A nanobody against a YHS domain protein

The surface this nanobody covers, on a YHS domain protein from a Saprospiraceae bacterium, is a patchwork of helices and loops, with aromatic and aliphatic side chains lying among lysines and glutamines. Nothing here was measured: the structures and binding effects all come from computation.

The target sequence: MHRLIYLISGLSFTMSLSFCQTSAEADFKKLNVDKNHLALRGYDPVSYFHQGPVQGNPNWTAIHAGITYLFVSGANRDTFALHPEKYVPAYGGWCAYAMSLKGQKVEVDPLTYKIVEGRLLLFYNKRATNTLKLWNQLPDPEFELLNKADDYWKKIQQDH

The starting nanobody: QVKLQESGGGLVQPGESLTLSCAVSVRISSFNITGWYRQAPGKQREMVASIYNDGSTGYLDSVKGRFTVSRDNTKNTVKLQMNSLKPEDTAIYYCNALRLRGRKIEQYWGQGTQVTVSS

A model of the two together, with the target as the first chain:
């Protein structure tokens, strides 16, 4: 609903900033973004679907659902703006392996990724542990891994 | 410090059995997934069998029905029972344990134990 509410000049009361906090701000706390709500550490989300991830340019920016994305070109930004759901990383940008295993938010390397059924999945890759390699070695069919990760991610989005 | 130590490897004839054991120096239930990998000469390391903290298991297709992974939380061990061994099972077998900690992953490997099935 609506605007019930704000009478700024004559009838002052704070209508709820608390009401405005209900769901949108909780989403940022659940997402793999930096303090400025930048996703993918600035890598261009569209670039993953072509030649691979390229660092975006601050001159080409879009905001989707409160999240900031950078792009290598105006063309990529415009492509994203038409179909942001196609390019936004799965699972809030958290590691898909860890999400499928236990529903835990684990950091990622923006260069360690896989496109699975049109979805951008990101993975942890530090020192001797690369969870994209582990993901590819799991005996489970990939659609079952996606289903597990989807179920866990839904629970995370419903939780506080 | 977490240590994994394999034992039970050796030389066997085709059709024979071996049991590999991995002793874990901490509570094995602290890991989300434990199990066994193998690496034959000139090949990539591959997952052979894994056991999740909830007791469910996963197996490489070529070993299903022949290999069984099990975990003993009291003894802090993971075992791999290998039956009907074939020359293609010849490899170094590694114990592996992985757990999620905060935003990061901890993974540990044993030094490996050789299994050789004569051809």
């Amino acid at each position: 609903m609506h605007r019930l509410i704000y009478l700024i000049s004559g009838l002052s009361f704070t209508m709820s900033l608390s009401f405005c906090q209900t769901s949108a701000e909780a989403d940022f706390k659940k997402l793999n973004v930096d303090k400025n709500h930048l996703a993918l550490r600035g890598y261009d989300p569209v670039s993953y679907f072509h030649q691979g991830p390229v660092q975006g340019n601050p001159n080409w920016t879009a905001i989707h659902a409160g999240i900031t994305y950078l792009f290598v070109s105006g063309a990529n930004r415009d492509t994203f703006a038409l179909h942001p759901e196609k390019y936004v990383p799965a699972y809030g940008g958290w590691c898909a392996y860890a999400m499928s295993l236990k529903g835990q938010k684990v950091e990622v390397d923006p260069l360690t990724y896989k496109i699975v059924e049109g979805r951008l999945l990101l993975f942890y890759n530090k020192r001797a542990t690369n969870t994209l390699k582990l993901w590819n070695q799991l005996p489970d069919p990939e659609f079952e891994l996606l289903n597990k990760a989807d179920d866990y991610w839904k629970k995370i989005q419903q939780d506080h | 410090q977490v240590k994994l130590q394999e034992s039970g490897g050796g030389l066997v004839q085709p059709g024979e059995s071996l049991t590999l054991s991995c002793a874990v120096s901490v509570r094995i239930s602290s890991f989300n997934i434990t199990g066994w990998y193998r690496q034959a000469p000139g090949k990539q390391r591959e997952m052979v069998a894994s056991i999740y903290n909830d007791g469910s298991t996963g197996y490489l297709d070529s070993v299903k029905g022949r290999f069984t992974v099990s975990r003993d939380n009291t003894k802090n061990t993971v075992k791999l029972q290998m039956n009907s061994l074939k020359p293609e099972d010849t490899a170094i077998y590694y114990c592996n344990a992985l757990r999620l900690r905060g935003r990061k992953i901890e993974q540990y490997w044993g030094q490996g134990t050789q299994v050789t099935v004569s051809s």

Numbering runs sequentially along each chain, not by an antibody scheme. Every change is in the binder, and each mutant is compared with the template, the best design so far.

The first mutant is N32D+N53D+L98I+I105V. Asn32 touches target Leu101, Asn53 has no stable partner, Leu98 rests on target Tyr97, and Ile105 on target Val106, Tyr124 and Thr129. Computed binding goes up, and this becomes the template. Asp32 forms a salt bridge with target Lys102, Ile98 shifts to target Leu134, and Val105 sits against target Tyr124, Thr129 and Thr131. Charge pairing and better nonpolar fit could both contribute.

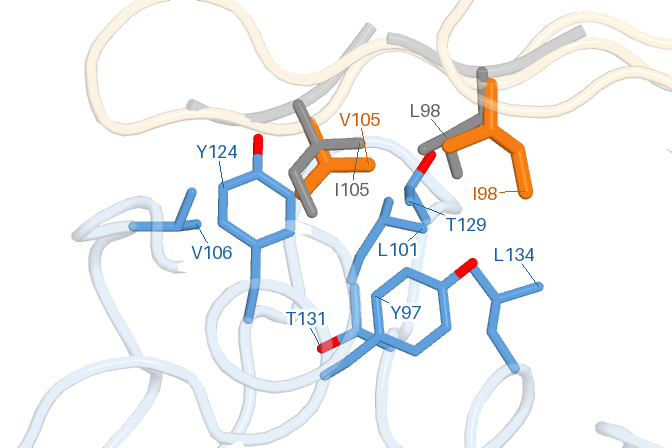
I105V and L98I near target Tyr97, Tyr124 and Leu134, with old side chains gray, new ones orange and target residues blue. Throughout, dashed lines are the polar contacts of just the one model drawn; the text goes by what most predictions agree on, which may be fewer bonds.

Y59F+I98L+L100V+V105T changes Tyr59, which grazes target Pro139, along with Ile98, Val105 and Leu100, which lies across target Ala98, Leu101, Lys102 and Gln104. The result is predicted to be very harmful. Leu98 returns to target Tyr97, the shorter Val100 loses target Leu101, and Thr105 keeps valine's neighbors but brings a hydroxyl among them. Weaker hydrophobic packing is a plausible cause.

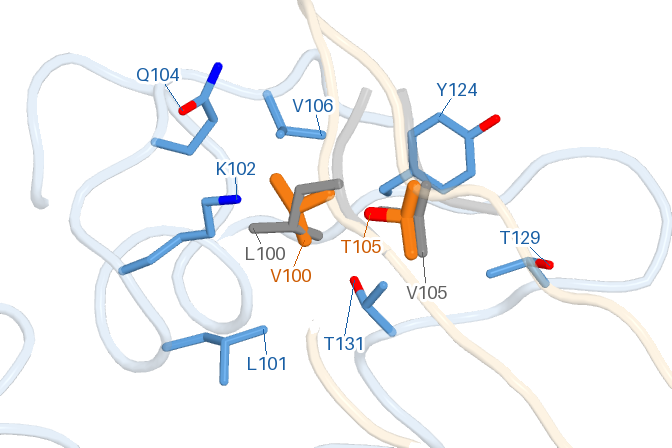
L100V and V105T near target Leu101, Gln104 and Tyr124.

Y52V+I98V+L100N+Q107T involves Tyr52 and Leu100, both against target Leu101, and Ile98 and Gln107, both against target Leu134. Computed binding drops sharply, and no reliable complex emerges. Shrinking side chains and making position 100 polar probably strips cover from those target leucines.

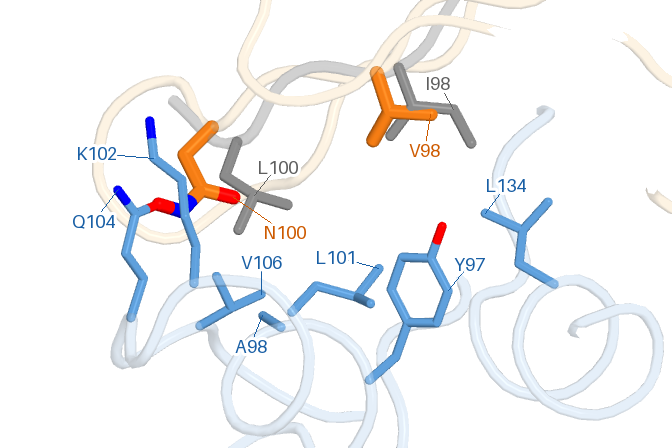
L100N and I98V near target Ala98, Leu101 and Leu134.

I98Y+V105W puts aromatics in place of Ile98, on target Leu134, and Val105, on target Tyr124, Thr129 and Thr131. The predicted harm is large. The binder has no dependable placement, perhaps because the rings need more room than this patch offers.

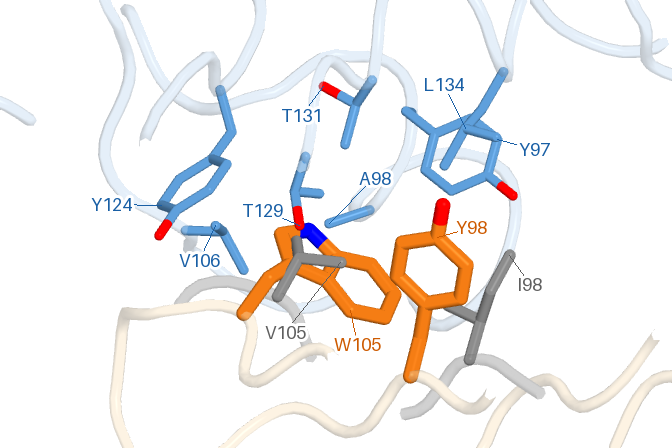
V105W and I98Y near target Tyr97, Tyr124 and Leu134.

D32N+K104S removes two charges: Asp32, paired with target Lys102, and Lys104, which touches target Tyr124 close to target Lys126. The pair is predicted to be helpful and joins the template. Ser104 keeps the tyrosine contact without the like charge, while binder Asp53 takes over the salt bridge. Reduced repulsion or the new pairing may account for the gain.

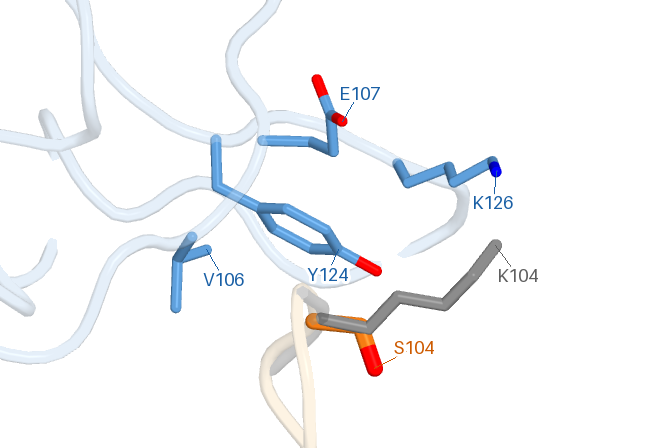
K104S near target Glu107, Tyr124 and Lys126.

In N32L+R103L+S104G+V105D, Asn32 starts on target Lys102, and Ser104 and Val105 on target Tyr124. Arg103 lies against target Trp94 and Lys105, hydrogen bonding to the backbone at target Lys105 and Glu107. Computed binding falls steeply, leaving no trustworthy structure. Burying an aspartate and losing arginine's reach are both likely costs.

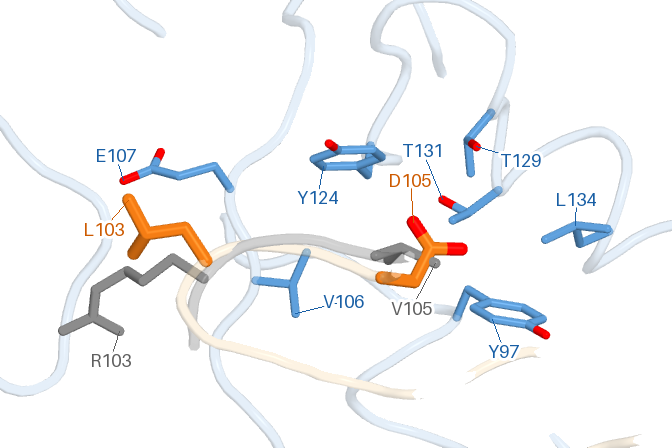
R103L and V105D, laid onto the template's pose, near target Glu107, Tyr124 and Thr131.

Y59F+I98V+R101H+G102H alters Tyr59 beside target Pro139, Ile98 on target Leu134, and Arg101 and Gly102 beside target Gln104, to which the glycine's backbone hydrogen bonds. The set is predicted to be harmless, though no improvement, so the template stays. His101 now supplies the backbone bond, and Val98 touches target Tyr97 and Leu134. The old contacts seem largely compensated.

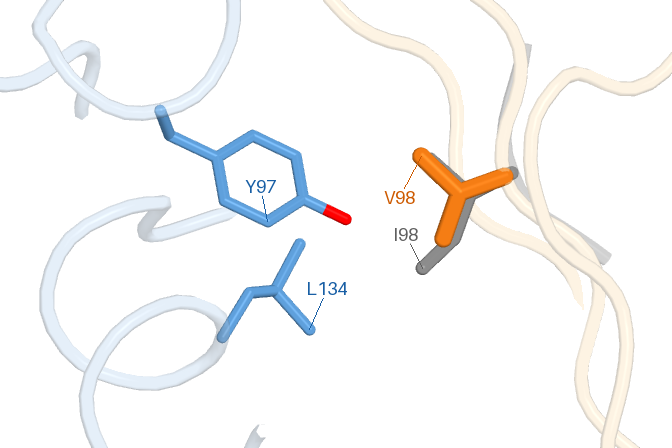
I98V near target Tyr97 and Leu134.

I33L+S104K changes Ile33, on target Leu101, and Ser104, on target Tyr124. Computed binding rises, and both changes carry forward. Leu33 keeps the same partner, while the restored Lys104 forms a salt bridge with target Glu107, which may offset its closeness to target Lys126. Since lysine's removal also accompanied a gain, the credit may belong to Leu33.

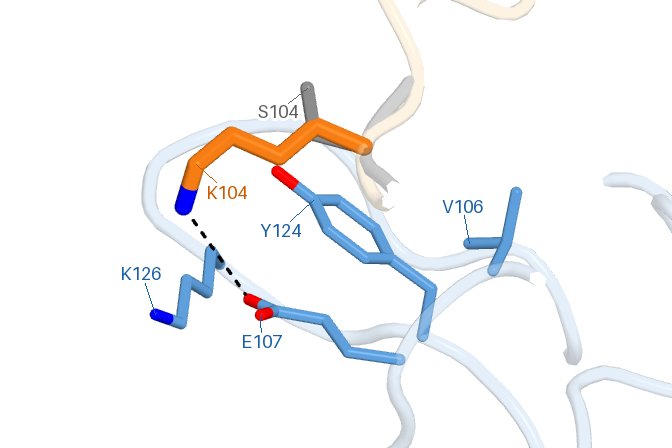
S104K near target Glu107, Tyr124 and Lys126.

G58E+R103K+V105I+Q107L replaces Gly58 near target Pro139, Arg103 on target Trp94 and Lys105, Val105 on target Val106 and Tyr124, and Gln107 on target Leu134. Down goes computed binding, by a wide margin. Lys103 loses arginine's contacts with target Lys105, including the hydrogen bond, and Glu58 pairs with target Lys148 but approaches target Asp140. That lost bond and the acid repulsion may outweigh the extra packing of Leu107 on target Thr129.

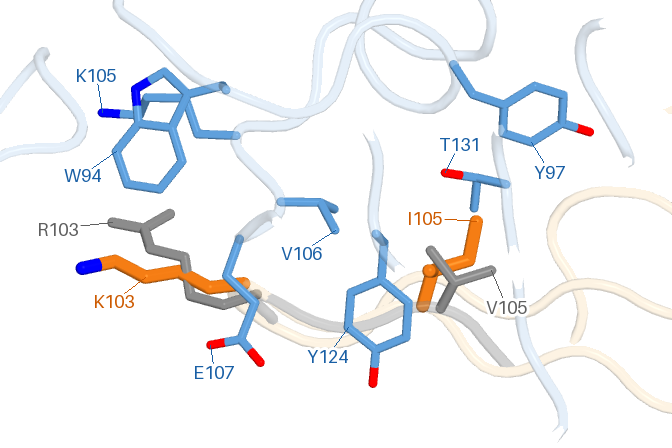
V105I and R103K near target Trp94, Lys105 and Tyr124.

G58F+Y59F+K104F+V105W brings aromatics to Gly58 and Tyr59, both skimming target Pro139, to Lys104, paired with target Glu107, and to Val105, on target Tyr124. This is predicted to be severely harmful, with no convincing bound arrangement. Tryptophan at 105 is again a suspect for crowding, and phenylalanine cannot keep the salt bridge.

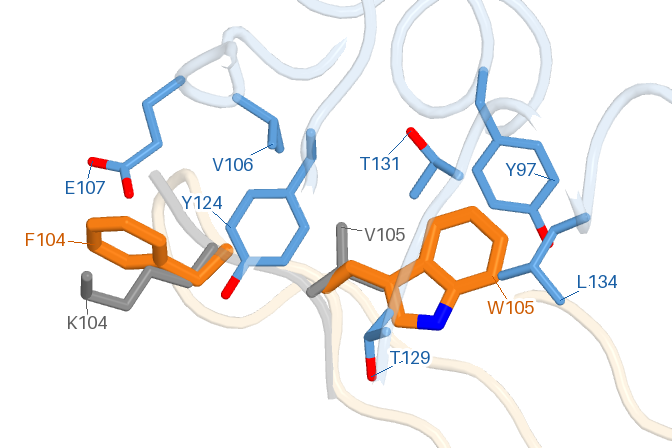
V105W and K104F, laid onto the template's pose, near target Glu107, Tyr124 and Thr129.

G58I+Y59F+R101S+G102V changes Gly58 and Tyr59 by target Pro139, and Arg101 and Gly102 by target Gln104. Computed binding goes far down. Ile58 packs against the proline and Ser101 inherits the backbone bond, but binder Lys104 loses its salt bridge. These contacts hardly explain so large a fall; branched residues in place of glycines might strain the backbone.

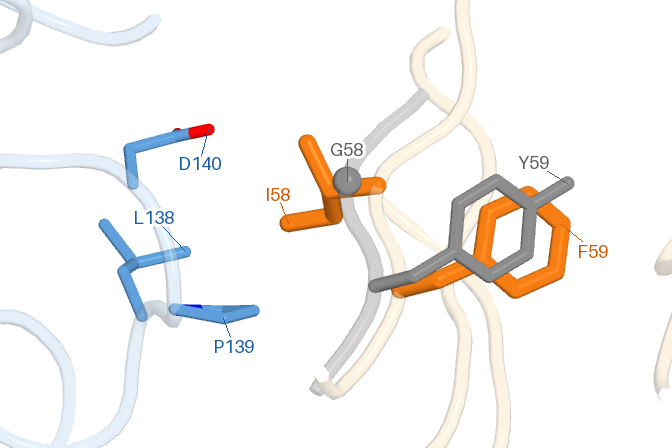
G58I and Y59F near target Leu138, Pro139 and Asp140.

L100V+V105R changes Leu100, on target Ala98, Leu101 and Gln104, and Val105, on target Val106, Tyr124, Thr129 and Thr131. The prediction is a major loss of binding, and the binder's position becomes uncertain. Valine probably falls short at one site while a long, charged arginine fits poorly at the other.

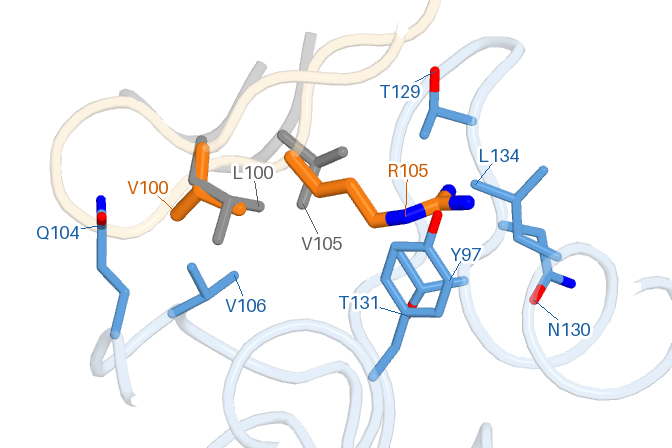
V105R and L100V, laid onto the template's pose, near target Gln104, Val106 and Thr131.

D53N+G58S+Y59V+R103P swaps out Asp53, paired with target Lys102, Gly58 and Tyr59 near target Pro139, and Arg103 on target Trp94 and Lys105. Computed binding goes down. Asn53 has no lasting contact, and Pro103 retains only the backbone link to target Glu107. A new hydrogen bond from Ser58 to target Asp140 apparently cannot make up the difference.

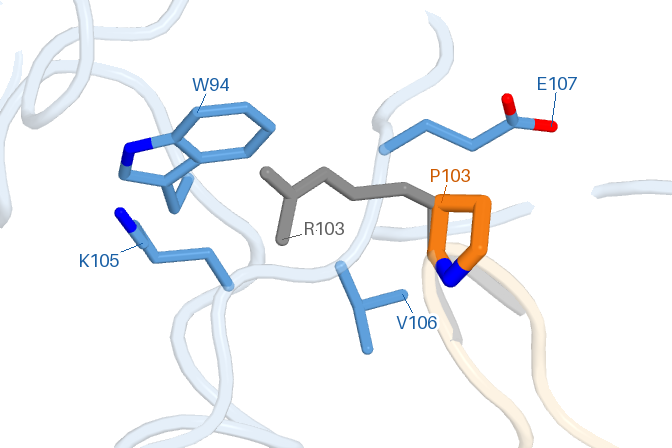
R103P near target Trp94, Lys105 and Glu107.

R101S+Q107F changes Arg101, which only brushes target Gln104, and Gln107, on target Leu134. Together they are predicted to be harmful. Ser101 remains peripheral and Phe107 adds packing on target Thr129, so the contacts leave the decline unexplained.

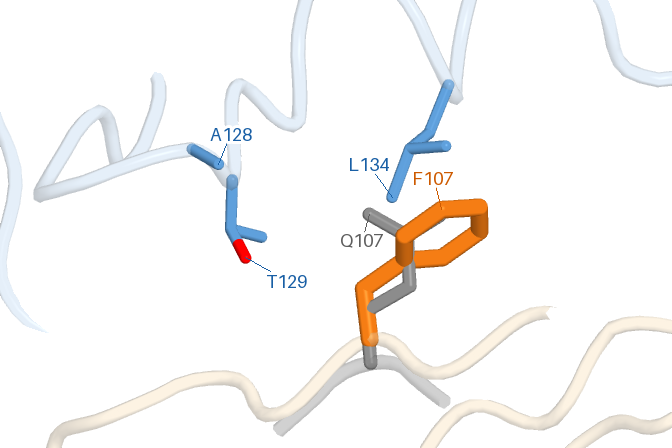
Q107F near target Ala128, Thr129 and Leu134.

T34M+D53E+G58S+K104S covers Thr34, with no regular partner, Gly58 near target Pro139, and Asp53 and Lys104, paired with target Lys102 and Glu107 respectively. Computed binding is about level, and the template stands. Glu53 preserves its salt bridge, Ser58 hydrogen bonds to target Asp140, and Ser104 gives up both an attraction and a repulsion, which may roughly cancel.

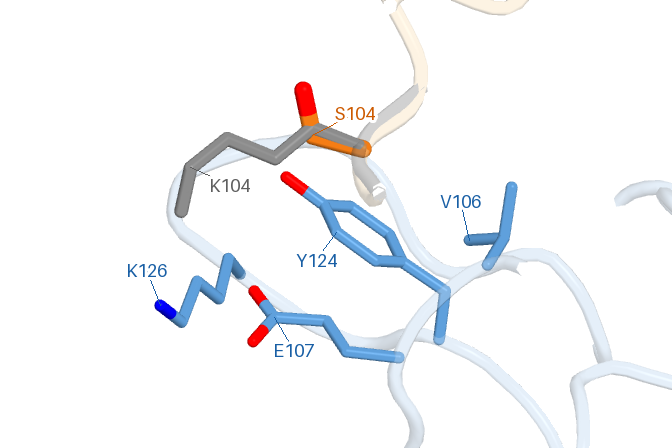
K104S near target Glu107, Tyr124 and Lys126.

S56L+G58Y enlarges Ser56, which makes no consistent contact, and Gly58, at the edge of target Pro139. Predicted binding hardly moves, and neither change is kept. Leu56 grazes target Lys148, while Tyr58 spreads over target Pro139, Asp140 and Pro141 and hydrogen bonds to target Glu144. This rim seems to accept a ring without rewarding it.

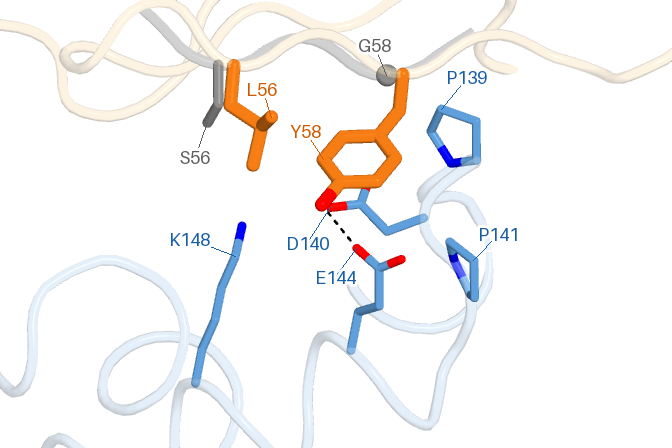
G58Y and S56L near target Pro139, Glu144 and Lys148.

The best design overall is the template established by I33L+S104K. It differs from the start by I33L+N53D+L98I+I105V, with much better computed binding and a confidently modelled interface.

Its sequence: QVKLQESGGGLVQPGESLTLSCAVSVRISSFNLTGWYRQAPGKQREMVASIYDDGSTGYLDSVKGRFTVSRDNTKNTVKLQMNSLKPEDTAIYYCNAIRLRGRKVEQYWGQGTQVTVSS

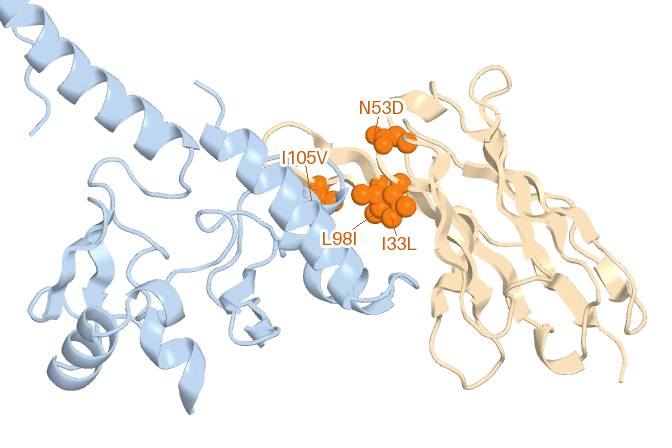
The whole final complex, target pale blue and binder pale orange, with side chains that differ from the start as orange spheres.

Because changes came in groups, what this target wants is an inference from patterns. The predictions favor hydrophobic cover for target Leu101, supplied by binder Leu33, Tyr52 and Leu100, and a compact nonpolar residue such as valine at binder position 105, against target Val106, Tyr124, Thr129 and Thr131. They favor Arg103, lying along target Trp94 and bonding to the target backbone, and an acid at binder position 53 facing target Lys102. Binder Tyr37 and Met47 extend the interface over target Gln137 to Pro139, though neither was varied. Binder position 104 accepts lysine or serine, and position 98 a branched aliphatic residue.

The predictions argue against shortening Leu100, replacing Arg103, or putting bulky or polar side chains at 105. Large hydrophobic residues at 107 appear only in mutants with lower computed binding, and extra contacts from position 58 bring no predicted gain.